A glutamate on one of the target's strands marks this site, with two arginines of the starting antibody Fv reaching in to pair with it. Beside it lie a loop and a helical surface that mixes hydrophobic and acidic side chains. The target is a YCII-related domain-containing protein from Mucilaginibacter. All structures and binding effects here are model predictions, so experiments could show something different.

Target sequence: MIHASAYKDPHHVMLFFEEITNAANHQQCLTDRVGYYEELKSNGKVVISGNFWNQDKNFVIVSVSNDDELLHIIENDPAIKQNVLELVKAMPF

Starting Fv: VH: QVQLVQSGAEVKKPGSSVKVSCKASGYDFRFIIISWVRQAPGQGLEWIGGINTFYDKTNYNAKFQGRVTITVDKSTTTAYMELSSLRSEDTAVYFCARSQVRSQQAFFRVWGQGTTVTVSS VL: DIQMTQSPSSLSASVGDRVTITCKASQSISNYLAWYQQKPGKAPKFLIYAASNRASGVPDRFSGSGSGTDFTLTISSLQPEDFATYFCQQGYSYPLTFGQGTKLEIK

A model of the two together, with the target as the first chain:
């Protein structure tokens, strides 16, 4: 289904995350998160995900058409839901 | 680098209103919840309410319903709390605090510095 | 509304002491309990959430436990910088509510 008035060409957004707590102590959450982003990648919603672990930075690049889709991805990230990570910035590029 | 910076102290007369601002910097304002919490002198902390910045959806403590309005200005990344019909018992330090997009529990990792509001004749 | 009752209201202790502060909810809040430290003239500082998870940067001498209605904050070896007021907060349902605080003073 396409809603022409709300439609926007897909664009890339880089999402930056920081730890609320030591994420290494939350292995099940991290495992669930890997699966979450793997499914999104297979559906074309995630372009790349990575970890600046030596700098305590975590990022994901998503392909989205609007802010509602972006918020949906953020809200359902297991690390966001479980307060292991928090979103710091969302940078379109 | 994530900060909440609040407006300065206010002295108000009973029956008037006060509007406190909370400027957010260093993160994306679109996807957060800004809450307001107050602390009367020598007293504990009392949650007033909060706003989801994406949906502009507010939740208020029933104690303040009808006297409080929480708003945001996304262009200046600023939240506001306005409390009307002020009484002496509204004298307190007012804090803004942030939680992120919807999560399993609500807590406040980042706090503003507080704004002292004094209500006296 | 869920009432949060802290005890004791105040406590005197010495550097090196082990202290325990309790928080009781008027109904079950699962583990949706946070602890904050507040020094005079300052905003609260986030310490612990989900009853037992230390926030990033919080020393491991701070620990939390509990579930349901009964929760504790323990400081295993008190340091000079730990003298403050401590608050619990339930994050289970609106309105969000805080305990009345426990003032920890130097003996």

Numbering runs sequentially along each chain, without an antibody numbering scheme. Binder residues carry VH or VL, and residues with neither belong to the target. At the start, VH R98 and VH R109 form salt bridges with that glutamate, E86. VH F31, VH F54 and VH Y55 gather around helical L71, while VL meets the loop at I20 and T21. Each trial edits the incumbent, the best design so far, and is compared with it.

Q: What does VH Q100N do in CDR-H3?

A: Predicted affinity stays about the same, and the starting design remains the incumbent. The glutamine rests against I80 and E86 and hydrogen-bonds to N83 and the backbone of L85 and L87. Asparagine, one methylene shorter, only grazes N83. The contacts do not explain why that loss costs so little.

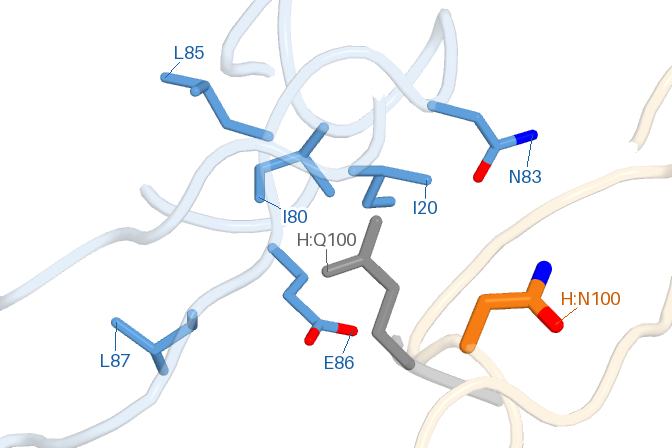
VH Q100N among target I20, I80, N83 and L85 to L87, with the old side chain gray, the new one orange and target residues blue. Here and below, any dashes link polar atoms that lie close in one sampled model; the text follows the consensus of the predictions, so the two can differ.

Q: How does VH Y27F + VH D28V + VH S103N + VH R109N fare?

A: Predicted affinity decreases, and the edits are dropped. Beforehand, VH Y27 and VH D28 meet V88, VH S103 hydrogen-bonds to N83, and VH R109 engages E19, I20 and E86. The variant cannot be placed reliably, so its contacts are unknown. Asparagine cannot replace the arginine's charge beside E86, which is one possible cause.

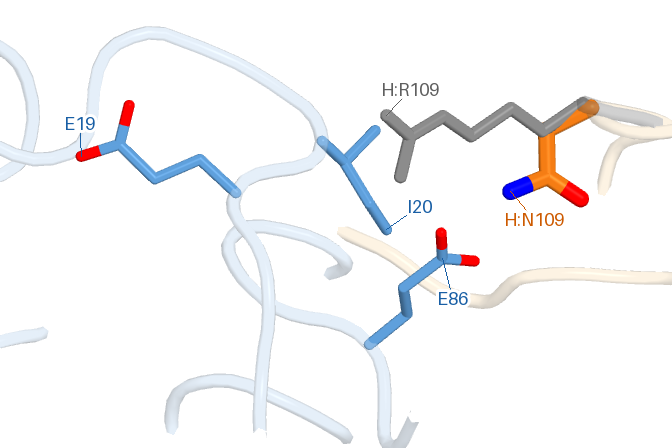
VH R109N, overlaid on the incumbent's pose, near target E19, I20 and E86.

Q: What comes of VH D28E in CDR-H1?

A: Predicted affinity increases, making this the new incumbent. Aspartate offers a backbone-to-backbone hydrogen bond with V88. Glutamate keeps that bond and also lies against L87, K89 and A90. Since the charge is unchanged, the benefit probably comes from longer reach along the strand.

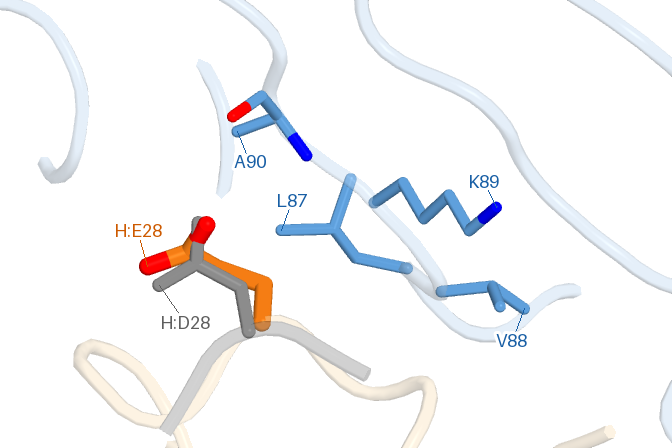
VH D28E beside target L87, V88, K89 and A90.

Q: What about VH G26S + VH F54W + VH Y55K + VH R98S?

A: Predicted affinity decreases sharply, so the incumbent stands. In it, VH G26 brushes V88, VH F54 covers D67, D68 and L71, VH Y55 leans on L71, and VH R98 pairs with E86. The variant's placement is uncertain. Disturbing the aromatic cover on the helix and removing a salt bridge could both contribute.

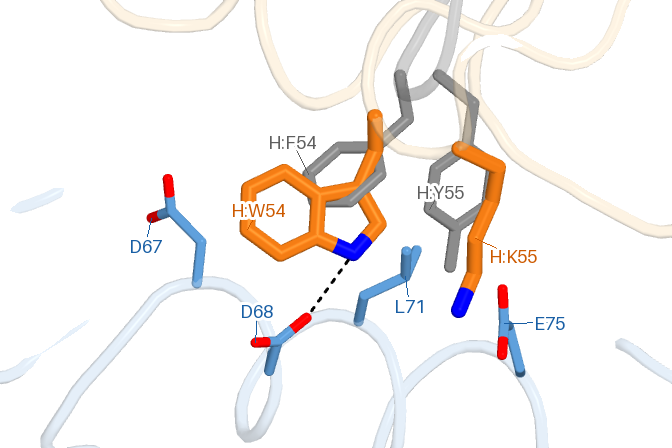
VH F54W and VH Y55K with target D67, D68, L71 and E75.

Q: What happens with VH F31I + VH F54S + VH R98E + VH Q105Y?

A: There is a large decrease in predicted affinity, and nothing is kept. The incumbent sets VH F31 against L70, L71 and I74, with VH F54 nearby and VH Q105 just reaching N83. No dependable structure emerges for the variant. It gives up two rings on the helix and puts an acid where arginine paired with E86, either of which may hurt.

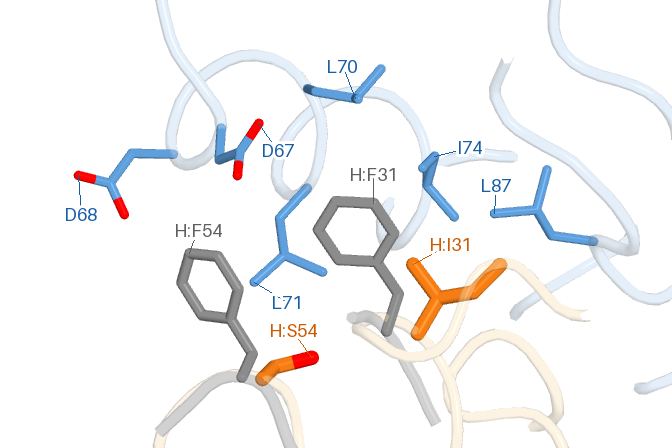
VH F54S and VH F31I, overlaid on the incumbent's pose, with target D67, D68, L70, L71, I74 and L87.

Q: How does VH E28I + VH R109N compare?

A: The pair decreases predicted affinity and is set aside. It replaces the glutamate lying along L87 to A90 and the arginine linking E19, I20 and E86. The new contacts cannot be read with confidence, and either replacement could be responsible.

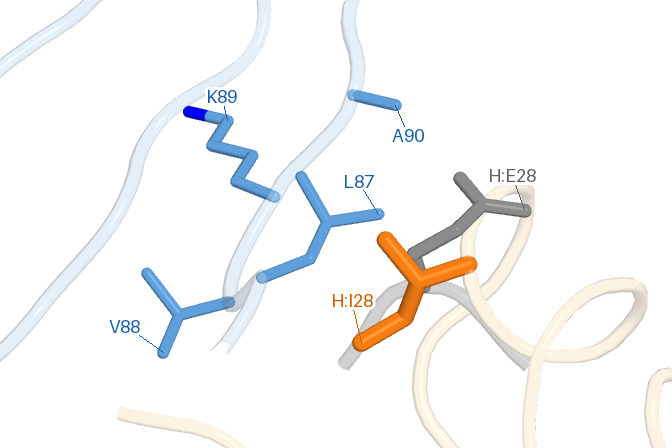
VH E28I next to target L87 to A90.

Q: What follows from VH G26N + VH F31N + VH Y55R + VL Y49H?

A: Predicted affinity decreases, leaving the incumbent in place. There, the framework residue VL Y49 sits against I20, T21 and N83 and hydrogen-bonds to the N83 backbone, while VH F31 and VH Y55 share L71. Polar replacements plausibly suit these hydrophobic contacts less well, though the variant's position is too uncertain to confirm it.

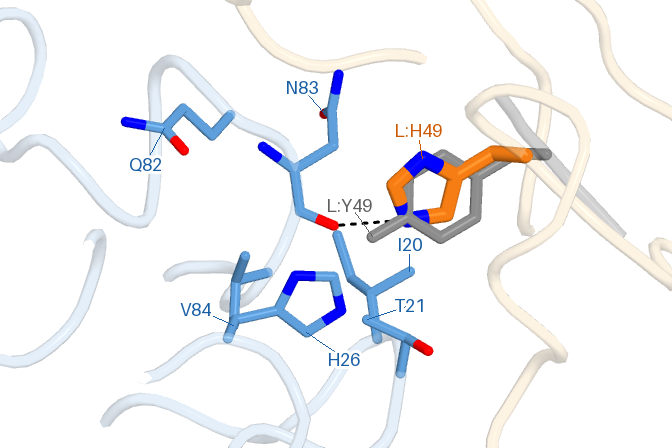
VL Y49H among target I20, T21, H26 and Q82 to V84.

Q: And VH E28Q + VH R98M + VH R109N + VL A55S?

A: Predicted affinity decreases steeply, and the set is discarded. Before the edits, VH E28 follows the strand and VL A55 lightly touches I20 and T21. The variant has no reliable placement, but it lacks both arginines that paired with E86. Leaving that acid without its positive partners is a likely contributor.

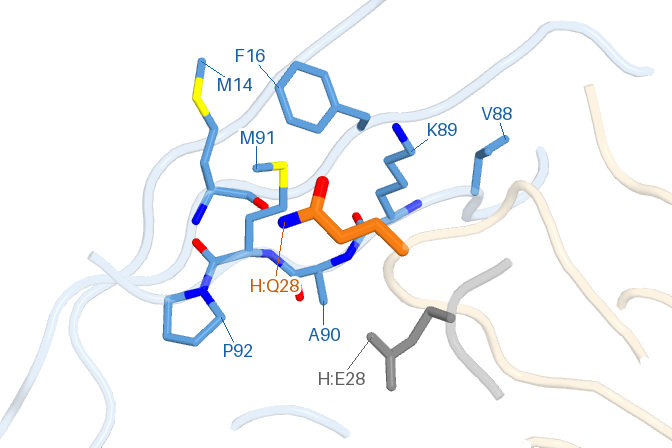
VH E28Q, overlaid on the incumbent's pose, with target M14, F16 and V88 to P92.

Q: What is the effect of VH F31V + VH Q104E?

A: A large decrease in predicted affinity rules out the pair. In the incumbent, VH F31 covers L70, L71 and I74, whereas VH Q104 hardly reaches N83. Valine may be too small to span that hydrophobic patch, but the new contacts are unresolved and this trial does not separate the edits.

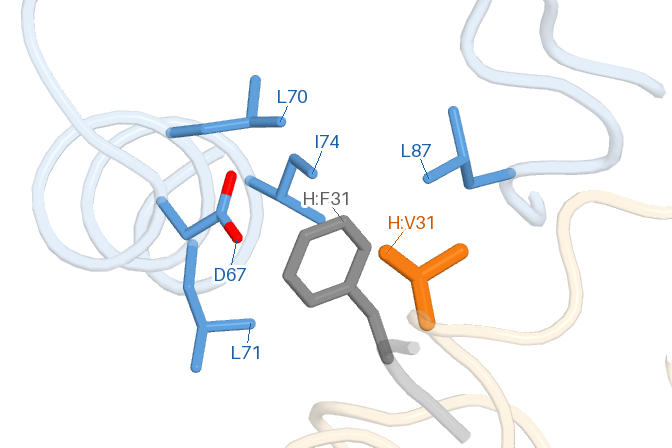
VH F31V with target D67, L70, L71, I74 and L87.

Q: Where does VH E28V + VH R98H lead?

A: Predicted affinity decreases greatly, and the incumbent holds. Valine lacks the reach of VH E28 along the strand. Histidine, shorter than arginine and mostly neutral, is unlikely to reproduce the VH R98 salt bridge with E86. Both explanations are inferences, as the variant does not settle into a trustworthy pose.

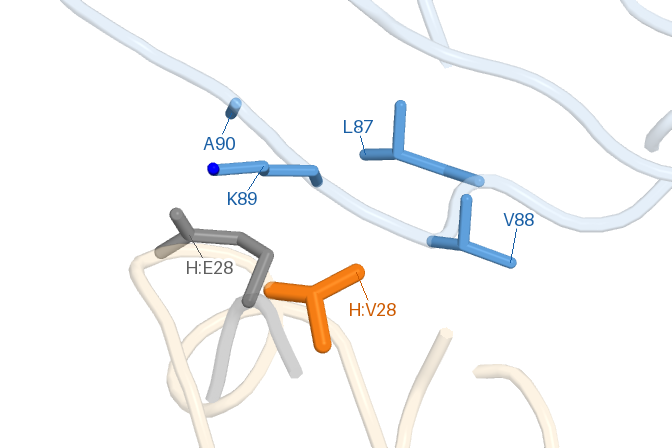
VH E28V alongside target L87 to A90.

Q: How does VH Y27I + VH N52R + VH Q105E + VH F107V turn out?

A: Predicted affinity increases, and all four edits enter the incumbent. VH N52 in CDR-H2 has no steady contact, but its arginine replacement forms a salt bridge with E75. VH E105 turns a glancing contact with N83 into a hydrogen bond from its own backbone. VH I27 only skims L87 and V88, and VH V107 skims N83.

Elsewhere, VH Q100 gains a hydrogen bond to the I80 backbone and VH V101 meets E75. Lost are the VH E28 backbone bond to V88, the VH S103 bond to N83, and VH R30's packing against D67. The new charge pair is an appealing explanation, but no edit is tested alone.

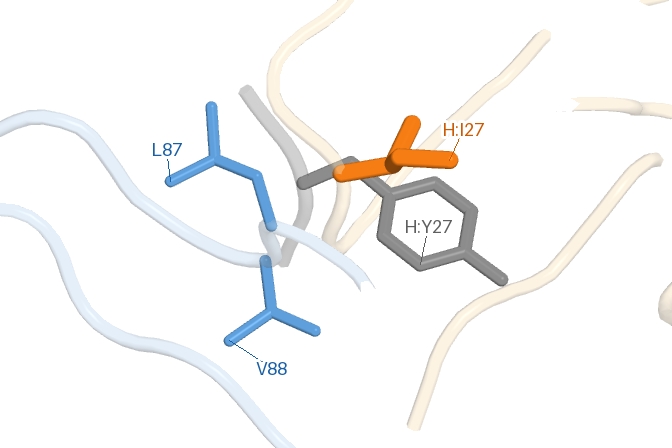
VH Y27I near target L87 and V88.

Q: What does VH R30T + VL Y49N bring?

A: It brings a steep decrease in predicted affinity and is not retained. VH R30 forms a salt bridge with D67, and VL Y49 lies across I20, T21 and N83. Threonine has no charge and asparagine no broad ring, so both regions may loosen, although the variant's contacts remain undetermined.

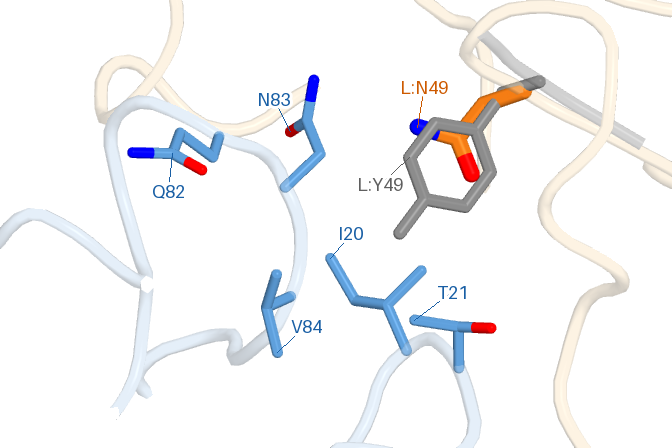
VL Y49N, overlaid on the incumbent's pose, with target I20, T21 and Q82 to V84.

Q: What about VH E28D + VH Y55R?

A: Predicted affinity decreases sharply, so neither edit stays. VH E28 now rests on L87 and A90 and hydrogen-bonds to the A90 backbone, while VH Y55 contacts L71. The variant cannot be positioned with confidence. Returning to aspartate reverses an earlier gain, and losing the ring on L71 may add to the cost.

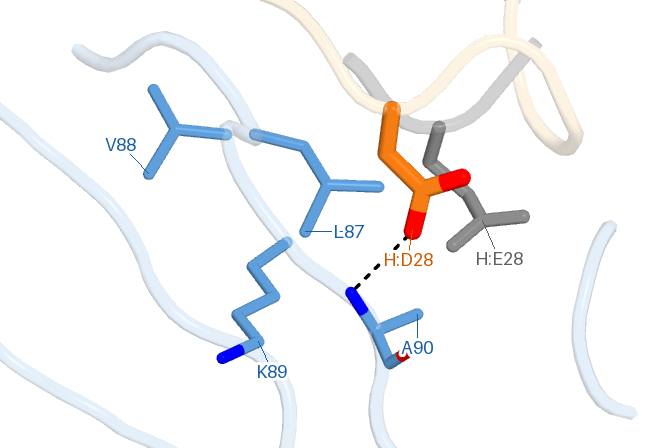
VH E28D beside target L87 to A90.

Q: What happens with VH D56E + VH Q104E?

A: The pair increases predicted affinity and is carried forward. Neither acid at VH position 56 contacts the target steadily. VH E104 packs against K81 and shares a backbone hydrogen bond with it, just as the incumbent's glutamine does. New hydrogen bonds appear elsewhere, from VH Y55 to D68 and from VL S56 to the I20 backbone.

An acid near K81 may help, though the edits are not separated. VH Q104E is at least tolerated here, which points toward VH F31V as the trouble in their earlier pairing.

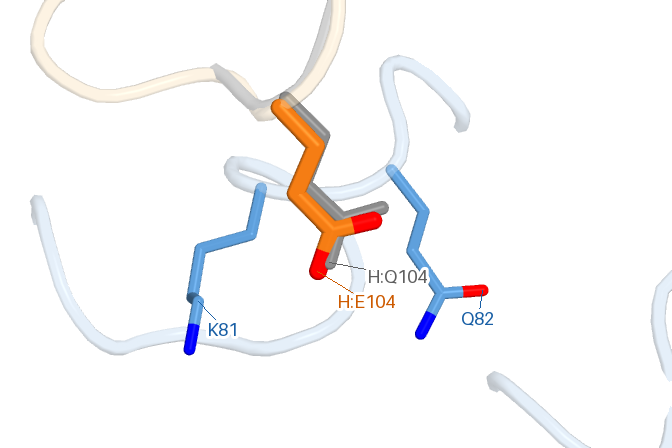
VH Q104E with target K81 and Q82.

Q: How does VH F31H + VL S56I fare?

A: Predicted affinity decreases by a wide margin, and the incumbent is unchanged. VH F31 nestles among L70, L71, I74 and L87, and VL S56 hydrogen-bonds to the I20 backbone. Histidine keeps a ring but is more polar, while isoleucine has no hydroxyl. Either could matter, and there is no reliable pose to decide between them.

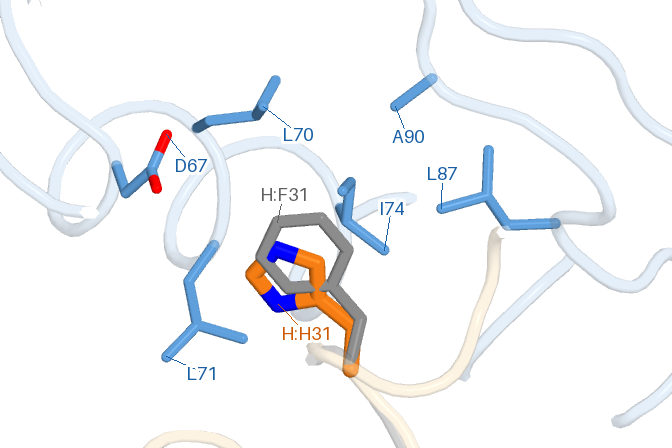
VH F31H, overlaid on the incumbent's pose, among target D67, L70, L71, I74, L87 and A90.

Q: What does VH R102K do in CDR-H3?

A: Predicted affinity is essentially unchanged, and the incumbent keeps its arginine. Both side chains lie against E75 and form a salt bridge with it. This suggests that the position can use either long, positively charged residue.

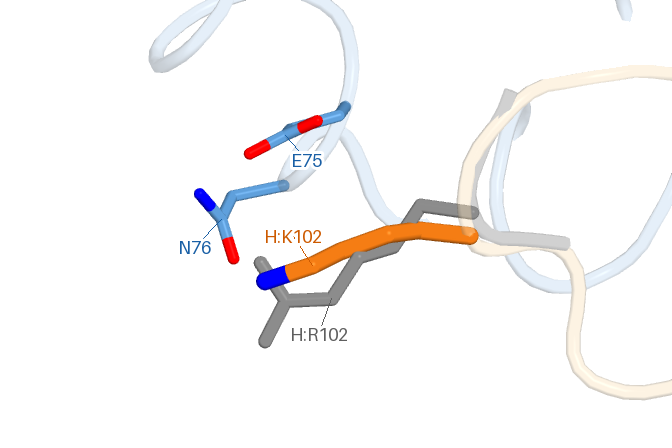
VH R102K near target E75 and N76.

Q: What comes of VH Q100N + VL N53S?

A: Predicted affinity increases, and both edits join the incumbent. This time VH N100 preserves the glutamine's contacts, packing against I80 and E86 and hydrogen-bonding to N83 and the backbone of I80 and L85. In CDR-L2, VL N53 only brushes T21 and H26, whereas serine hydrogen-bonds to H26. VL F46 also gains contact with I20, and VL Y49 bonds to the Q82 backbone.

VH Q100N made little difference alone, so the serine may drive the gain, but that earlier test used a different background.

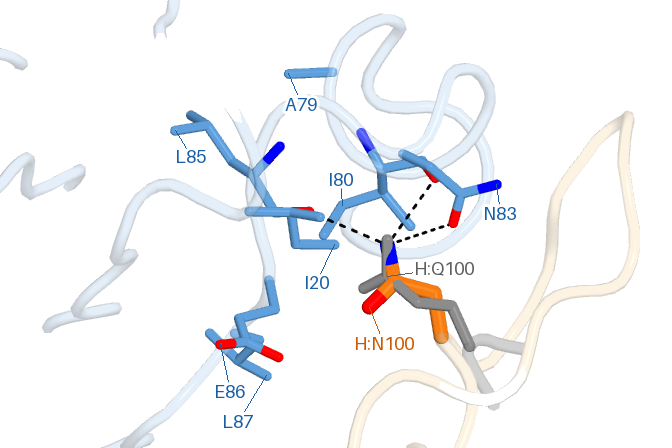
VH Q100N among target I20, A79, I80, N83 and L85 to L87.

This incumbent is the best design overall, with predicted affinity far above that of the start. It carries VH Y27I + VH D28E + VH N52R + VH D56E + VH Q100N + VH Q104E + VH Q105E + VH F107V + VL N53S.

Final Fv: VH: QVQLVQSGAEVKKPGSSVKVSCKASGIEFRFIIISWVRQAPGQGLEWIGGIRTFYEKTNYNAKFQGRVTITVDKSTTTAYMELSSLRSEDTAVYFCARSNVRSEEAVFRVWGQGTTVTVSS VL: DIQMTQSPSSLSASVGDRVTITCKASQSISNYLAWYQQKPGKAPKFLIYAASSRASGVPDRFSGSGSGTDFTLTISSLQPEDFATYFCQQGYSYPLTFGQGTKLEIK

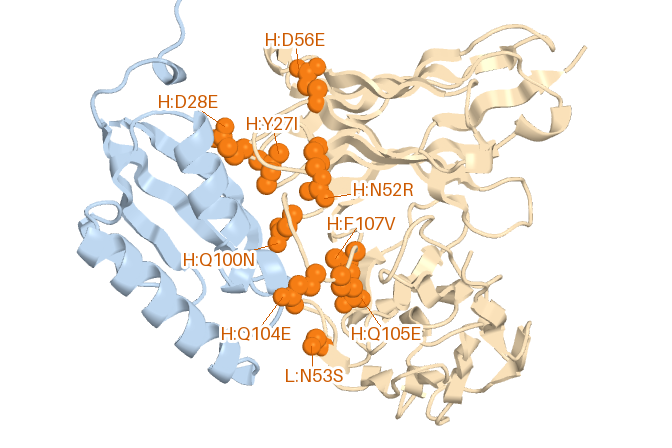
The whole final complex, with the target pale blue, the binder pale orange and side chains that differ from the start as orange spheres.

The predictions favor a binder that covers the target's hydrophobic patch with aromatic rings and meets its acids with positive charges. VH F31, VH F54 and VH Y55 surround L71. VH R98 and VH R109 pair with E86, VH R30 pairs with D67, and either arginine or lysine at VH position 102 serves E75.

Along the strand, glutamate is favored over aspartate at VH position 28, the only gain traced to a single edit. An amide at VH position 100, glutamine or asparagine, can bond to N83 and the nearby target backbone, while the backbones of VH E104 and VH E105 hold K81 and N83. On the target's loops, the favored arrangement uses the ring of VL Y49 and small hydrogen-bonding residues at VL S53 and VL S56.

The predictions argue against removing the arginines at E86, making VH F31 smaller or more polar, placing a positive charge at VH position 55, or replacing VL Y49. Every variant with such an edit loses predicted affinity, but each also carries other edits, so these cautions rest on recurring patterns and not on isolated tests.